Reading substitutions in a minibinder for a DUF2129 protein

The target is a DUF2129 domain-containing protein from Staphylococcaceae.

Target sequence: MLEKRIGIYIYFKQNKFIRQLKRYGHLIYVNKEKKYLLLYIYESDLPQTIEALNALKYVNDVLVSEYPNIKREYGTENFEPKDYRVI

Starting binder sequence: SMIRAAIRREAEALLKKFAGADASMEEMEASFDAIIRKYGPIAYDVHDEVADRIINEDDDDNN

Backbone model:
Amino acid sequence: MLEKRIGIYIYFKQNKFIRQLKRYGHLIYVNKEKKYLLLYIYESDLPQTIEALNALKYVNDVLVSEYPNIKREYGTENFEPKDYRVI
Amino acid sequence: SMIRAAIRREAEALLKKFAGADASMEEMEASFDAIIRKYGPIAYDVHDEVADRIINEDDDDNN
């Protein structure tokens, strides 16, 4: 089950660090004015990715996106067929 | 590839829309999710390439 991904918001000190930070996952969005970026990573990588990011001097904070949880609770409760059981 | 060009076009529009807007993070993630649903997991790779290219073209790194 390596398809599930979760978003993380990484707040950084300077825009030059974006290229290093994007390597932790798939880059989705960058806000250069507010100095954060959004990556999607595999859920299994979350604990070690957060630990590594928090160790960086140029990272101010790491926040886990709540979007998937909000979406599942409101719109898809009875809509969980076995989509991922194929192959 | 025509599919990659389509994803690139939609990704560029999404990223430029949110670069100057105060749209919520939920709206941003919903827009990206729609691209993934439309084109499948290849869109993660193509969107990543577009975001990286826009960063290089939008060279506002001295702020």

Binding was never measured, so every structure and outcome here is a computed prediction.

What does H47Y/A51L, in the binder's third helix, do to the starting design?

Result: Predicted affinity rises, and this mutant becomes the parent, the design on which further substitutions are made. Where alanine reached only target L27, leucine spans L27, I28 and Y29. Binder Y47 stays against target I28 but loses histidine's hydrogen bond to its backbone. The pose shifts, and binder D48 gains a salt bridge with target K22. Broader hydrophobic coverage plausibly helps, though neither substitution can be credited alone.

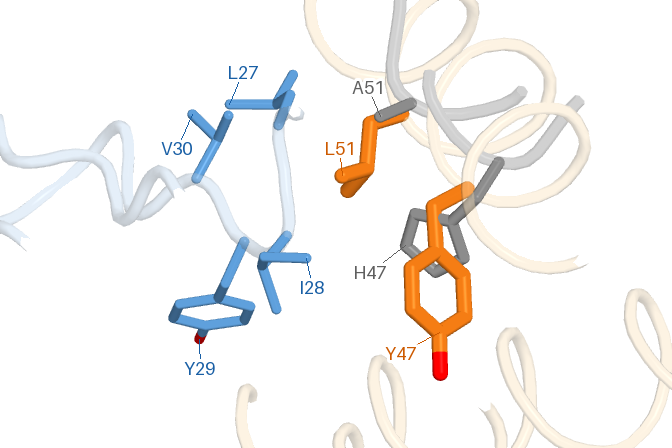
H47Y/A51L beside target L27, I28 and Y29, with old side chains gray, new ones orange and target residues blue. Throughout, dashed lines are the polar contacts of just the one model drawn; the text counts only contacts that most of the models share.

How does Y44I/L51S, in the same helix, compare with this parent?

Result: It is computed to be strongly unfavorable, and the parent stays. Binder Y44 lay against target R5, H26, I28 and Y40, whereas isoleucine keeps only R5 and H26. In a shifted pose, binder S51 hydrogen-bonds to the backbone of target L27 but gives up I28 and Y29. The added polar contact apparently cannot repay the lost packing.

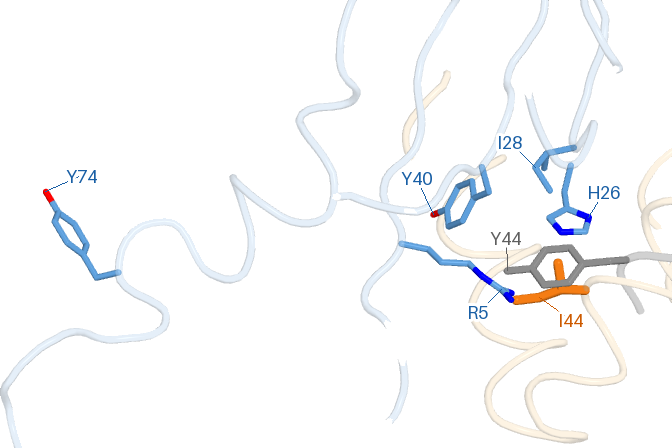
Y44I with target R5, H26, I28 and Y40.

What happens with E29G/D48Q/I54L, spread over the second and third helices?

Result: Predicted affinity falls sharply, so the mutant is dropped. Binder E29 hydrogen-bonded to target Y9 and S65 and rested against Y9, L38 and Y67, all of which glycine loses. Binder Q48 trades the salt bridge with target K22 for a hydrogen bond to the L27 backbone, and the pose moves. Binder L54 keeps its backbone hydrogen bond to target K32, making the two lost acidic side chains the likelier causes.

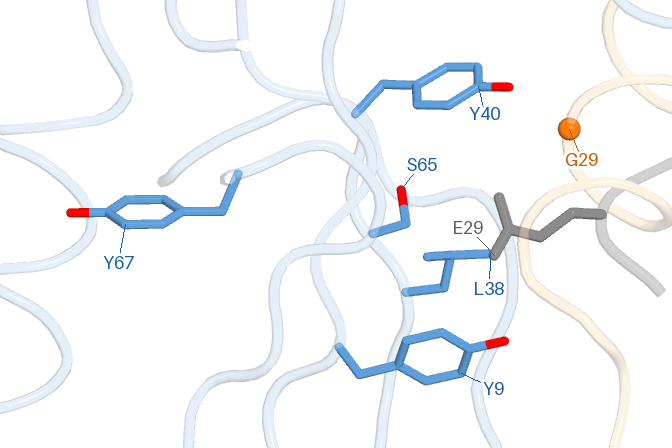
E29G with target Y9, L38, S65 and Y67.

What is the effect of A11Q/E26P, in the first and second helices?

Result: The predicted effect is positive, and both substitutions are carried forward. Binder position 11 has no lasting contact with the target before or after, and position 26 only grazes target Y67 as either residue. Binder E29 even loses its contact with target L38. The contacts do not explain this gain.

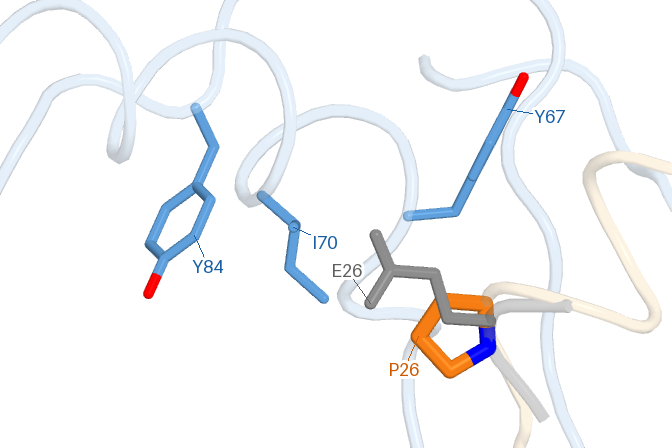
E26P near target Y67, I70 and Y84.

How does the binder respond to I36V/Y44D, in its second and third helices?

Result: The pair is predicted to impair binding severely and is discarded. The shorter valine loses isoleucine's contact with target Y40, and aspartate holds none of tyrosine's contacts with target R5, H26, I28 and Y40. The pose shifts, and binder E29 loses its hydrogen bond to target Y9. These larger side chains may help seat the rest of the interface.

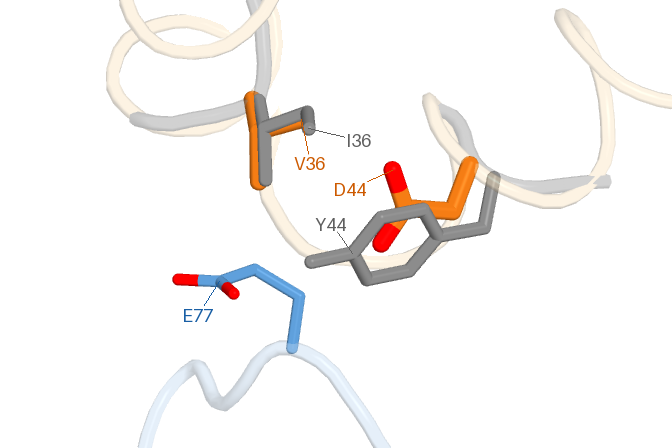
I36V/Y44D with target E77, the old binder laid onto the new pose.

What about Y44F/Y47F, which removes the hydroxyls from two tyrosines of the third helix?

Result: Predicted affinity is essentially unchanged, and the parent keeps its tyrosines. Binder F44 still meets target R5, H26, I28 and Y40, and binder F47 still leans on target I28. In this parent, the rings appear to matter more than their hydroxyls.

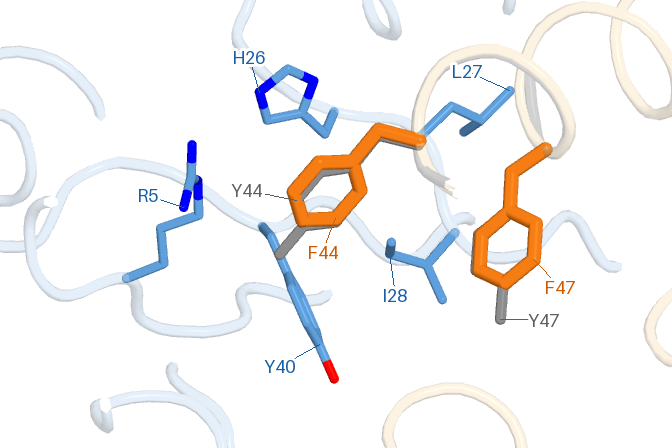
Y44F/Y47F with target R5, H26, I28 and Y40, the old binder overlaid on the new pose.

Where does E29D/I55S, in the second and third helices, take the design?

Result: The predicted effect is negative, and the parent stands. Aspartate keeps glutamate's charge but is one methylene shorter. It hydrogen-bonds to target Y40 and S65 while losing Y9 and Y67, which suggests that reach matters here. Binder S55 retains the contact with target I18 and the backbone hydrogen bond to target K32, although its smaller, polar side chain could share the blame.

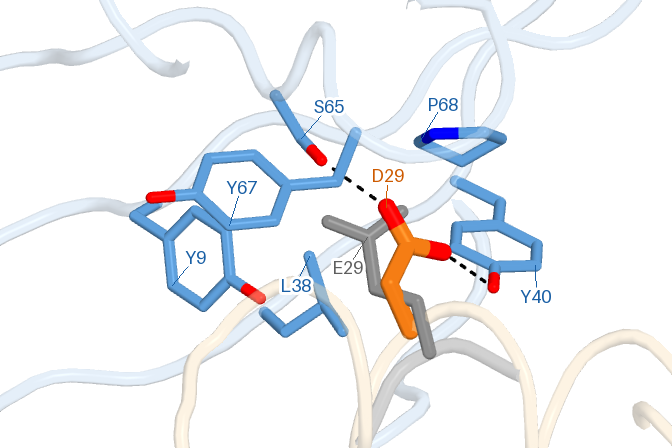
E29D among target Y9, Y40, S65 and Y67.

What comes of M28W/A30I, which enlarges two side chains in the second helix?

Result: This mutant is computed to be highly unfavorable and is set aside. Methionine touched target Y9 and Y29, while tryptophan lies against I28, Y29 and L38. Isoleucine meets target Y67 more fully than alanine did. However, the pose changes, and binder M25 and E29 both lose their packing against target Y9. The extra bulk may push the helix out of a better fit, despite new hydrogen bonds elsewhere.

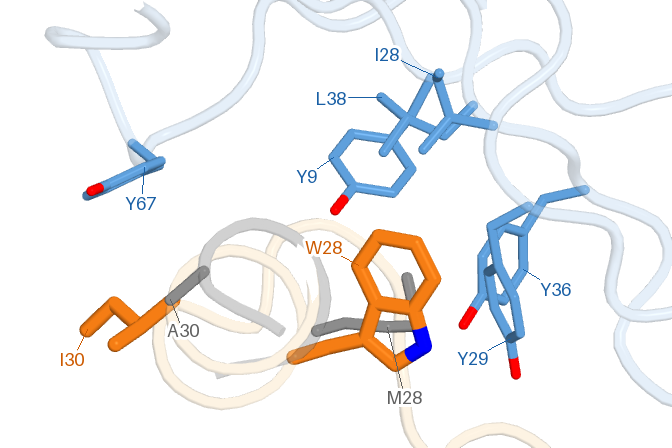
M28W/A30I with target Y9, I28, Y29, L38 and Y67.

How does S31G/D58E, in the second helix and the binder's tail, fare?

Result: It is predicted to improve binding and becomes the parent. Binder position 31 makes no persistent target contact as serine or glycine, and binder E58 only brushes target K32, which aspartate touched more closely. Elsewhere, binder E29 regains target L38 while binder F18 leaves target Y29. These small changes offer no clear reason for the gain.

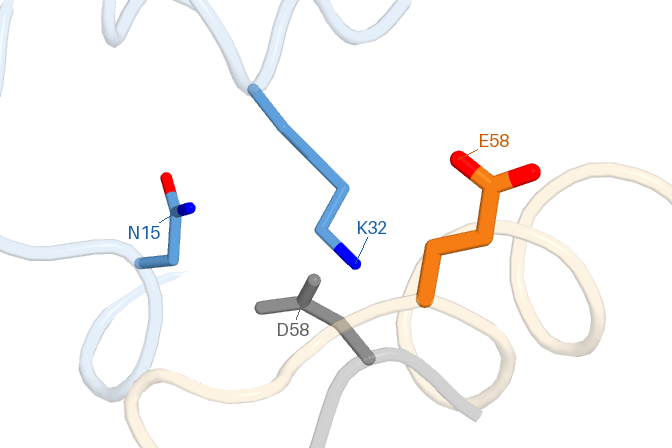
D58E near target N15 and K32.

What if P26E/L51A restores two residues of the starting binder?

Result: Predicted affinity falls steeply, so proline and leucine stay. On the third helix, alanine again reaches only target L27, surrendering I28 and Y29. On the second, glutamate merely skims target Y67 and I70. Together with the L51S mutant, this points to a need for hydrophobic bulk at binder position 51, though neither mutant changes that position alone.

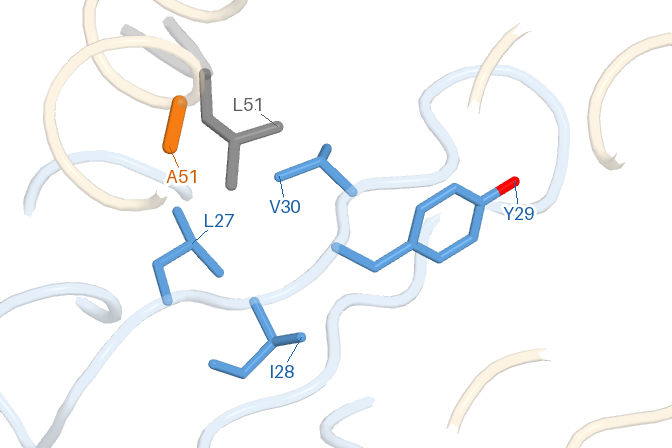
L51A with target L27, I28 and Y29.

What does E29D/D59N do, with one substitution in the second helix and one in the tail?

Result: It is computed to be unfavorable and is not kept. Binder D29 again hydrogen-bonds to target Y40 and S65 and this time retains Y67, but it loses Y9 and L38. Binder N59 gives up only glancing contacts with target N15 and K32. Both E29D mutants lose this position's hydrogen bond to target Y9, strengthening the case for glutamate's length.

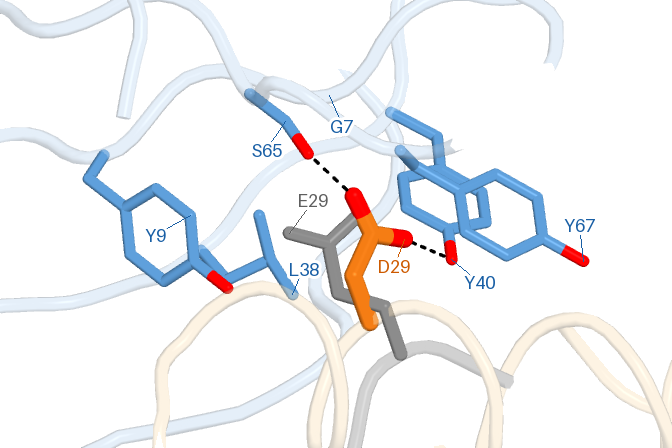
E29D with target Y9, L38, Y40, S65 and Y67.

How does I36N/Y47V, across the second and third helices, turn out?

Result: The predicted effect is strongly negative, leaving the parent in place. Asparagine loses isoleucine's contact with target Y40, and valine hardly reaches target I28, where tyrosine rested. Binder Y44 also slips away from target R5 and I28, so the replaced side chains may support its ring as well as making contacts of their own.

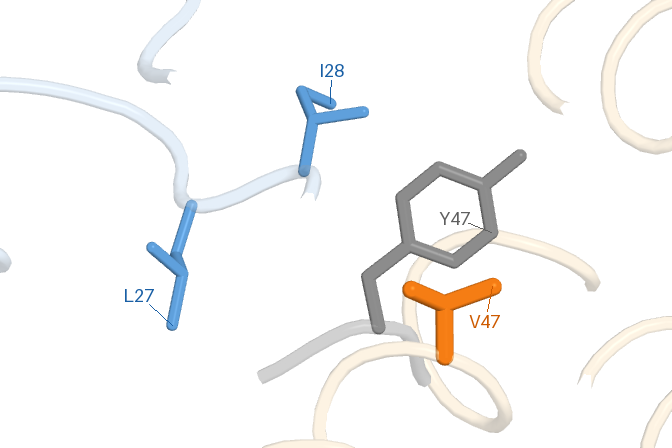
Y47V beside target L27 and I28.

What follows from Y44E/N56E, which adds two negative charges to the third helix?

Result: The mutant is predicted to impair binding greatly, and the parent is retained. Both glutamates find partners, binder E44 forming a salt bridge with target R5 and binder E56 with target R19. Yet the tyrosine's packing against target H26, I28 and Y40 disappears. Charged groups must shed water to pair up, so these bridges probably return much less than the ring provided.

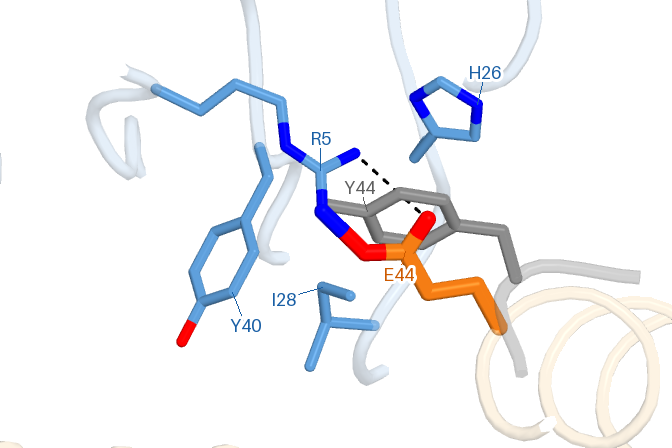
Y44E with target R5, H26, I28 and Y40.

What is the outcome of P26L/D33V/P41H, in the second and third helices?

Result: Predicted affinity rises, and all three substitutions pass into the new parent. Leucine settles against target Y67, which proline only grazed. Valine gives up aspartate's hydrogen bond to target Y67 but nestles against Y40, Y67 and I87. Histidine hydrogen-bonds to the backbone of target V86, where proline had no steady partner. Binder E29 also gains a hydrogen bond to target Y40. More nonpolar contact around these target tyrosines is a plausible benefit, but the contributions cannot be separated.

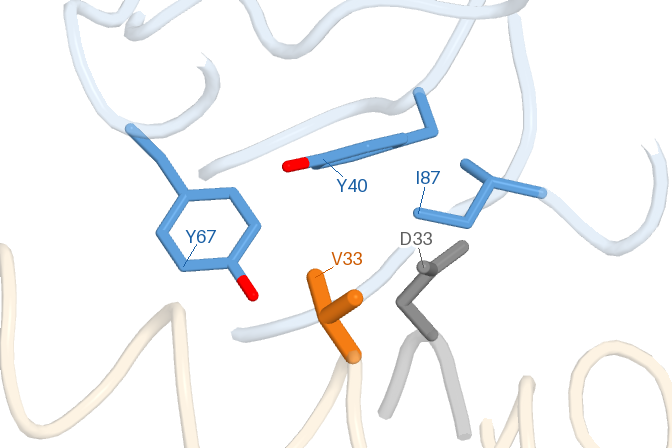
D33V with target Y40, Y67 and I87.

How does M25W/N63L, in the second helix and at the binder's C terminus, compare?

Result: The predicted effect is about neutral, so the parent stays. Tryptophan keeps methionine's contacts with target Y9 and Y36, adds target Y11 and L63, and hydrogen-bonds to Y36. The binder's own residue 63 has no stable target contact either way. There seems to be room for a large ring at binder position 25, but more contacts need not mean higher predicted affinity.

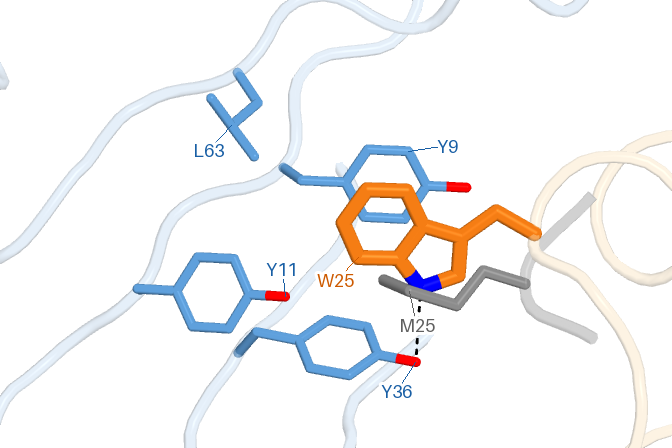
M25W with target Y9, Y11, Y36 and L63.

What happens when the second helix carries E29D/F32V?

Result: The pair is computed to be very unfavorable and is rejected. The binder cannot be placed reliably on the target, so its new contacts are unknown. In the parent, binder E29 hydrogen-bonds to target Y9, Y40 and S65, while binder F32 covers target I28 and Y29. The earlier E29D mutants suffered less, hinting that losing the ring adds to the damage, although their parents and accompanying substitutions differed.

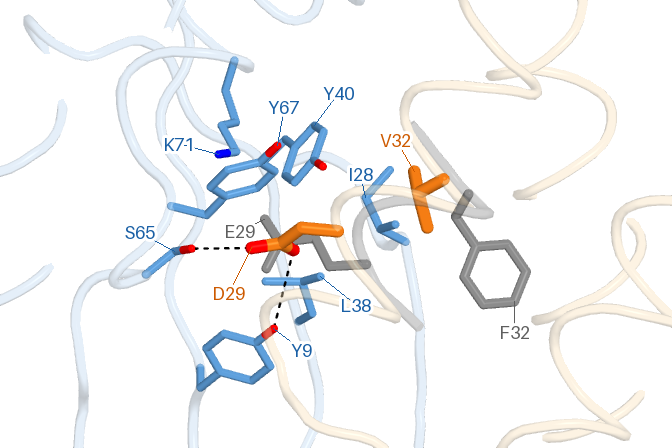
E29D/F32V with target Y9, I28, Y40 and S65.

What does Y44N/Y47L do in the third helix?

Result: Predicted affinity falls a long way, and the parent is kept. Asparagine touches target H26 and hydrogen-bonds to the V86 backbone, but loses tyrosine's contacts with target R5 and I28 and its bond to the I87 backbone. Binder L47 still meets target I28, while binder D48 loses its salt bridge with target K22. Since phenylalanines were tolerated at these positions, the missing aromatic rings are a likely cause.

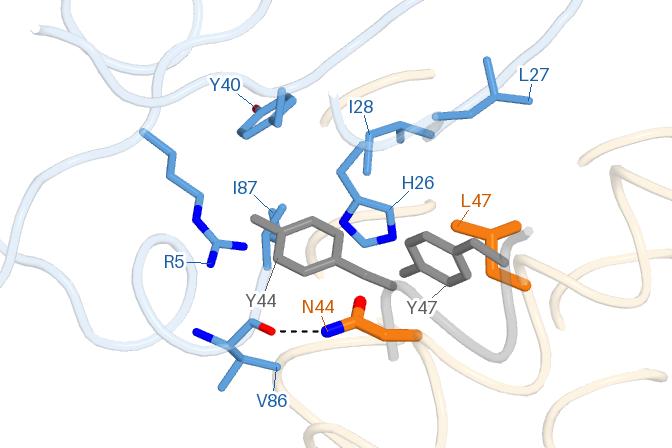
Y44N/Y47L with target R5, H26, I28, V86 and I87.

The best design overall is the parent produced by P26L/D33V/P41H. It carries A11Q/E26L/S31G/D33V/P41H/H47Y/A51L/D58E relative to the start and is predicted to bind far better, with a confidently modelled interface.

Final binder sequence: SMIRAAIRREQEALLKKFAGADASMLEMEAGFVAIIRKYGHIAYDVYDEVLDRIINEEDDDNN

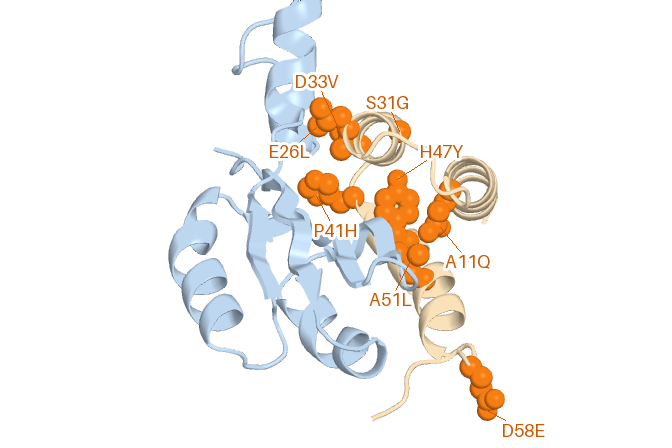
The whole final complex, with the target pale blue, the binder pale orange and side chains that differ from the start as orange spheres.

Against this target, the predictions favor a binder whose second and third helices cover the target strand from H26 to Y29 with large hydrophobic side chains. On the binder, that means tyrosine or phenylalanine at 44 and 47, leucine at 51 and probably phenylalanine at 32. They also favor glutamate at binder position 29, long enough to hydrogen-bond to target Y9 as well as Y40 and S65. Nonpolar binder residues at 26 and 33 beside target Y67 are favored as a set with histidine at 41, and the best design keeps binder D48 paired with target K22.

The predictions disfavor shortening binder E29, shrinking L51, or exchanging the rings at 44 and 47 for smaller side chains, even when a new hydrogen bond or salt bridge appears. Enlarging binder positions 28 and 30 together is also disfavored, as are both mutants that replace binder I36. Because every mutant combines substitutions, each preference for a single position remains an inference.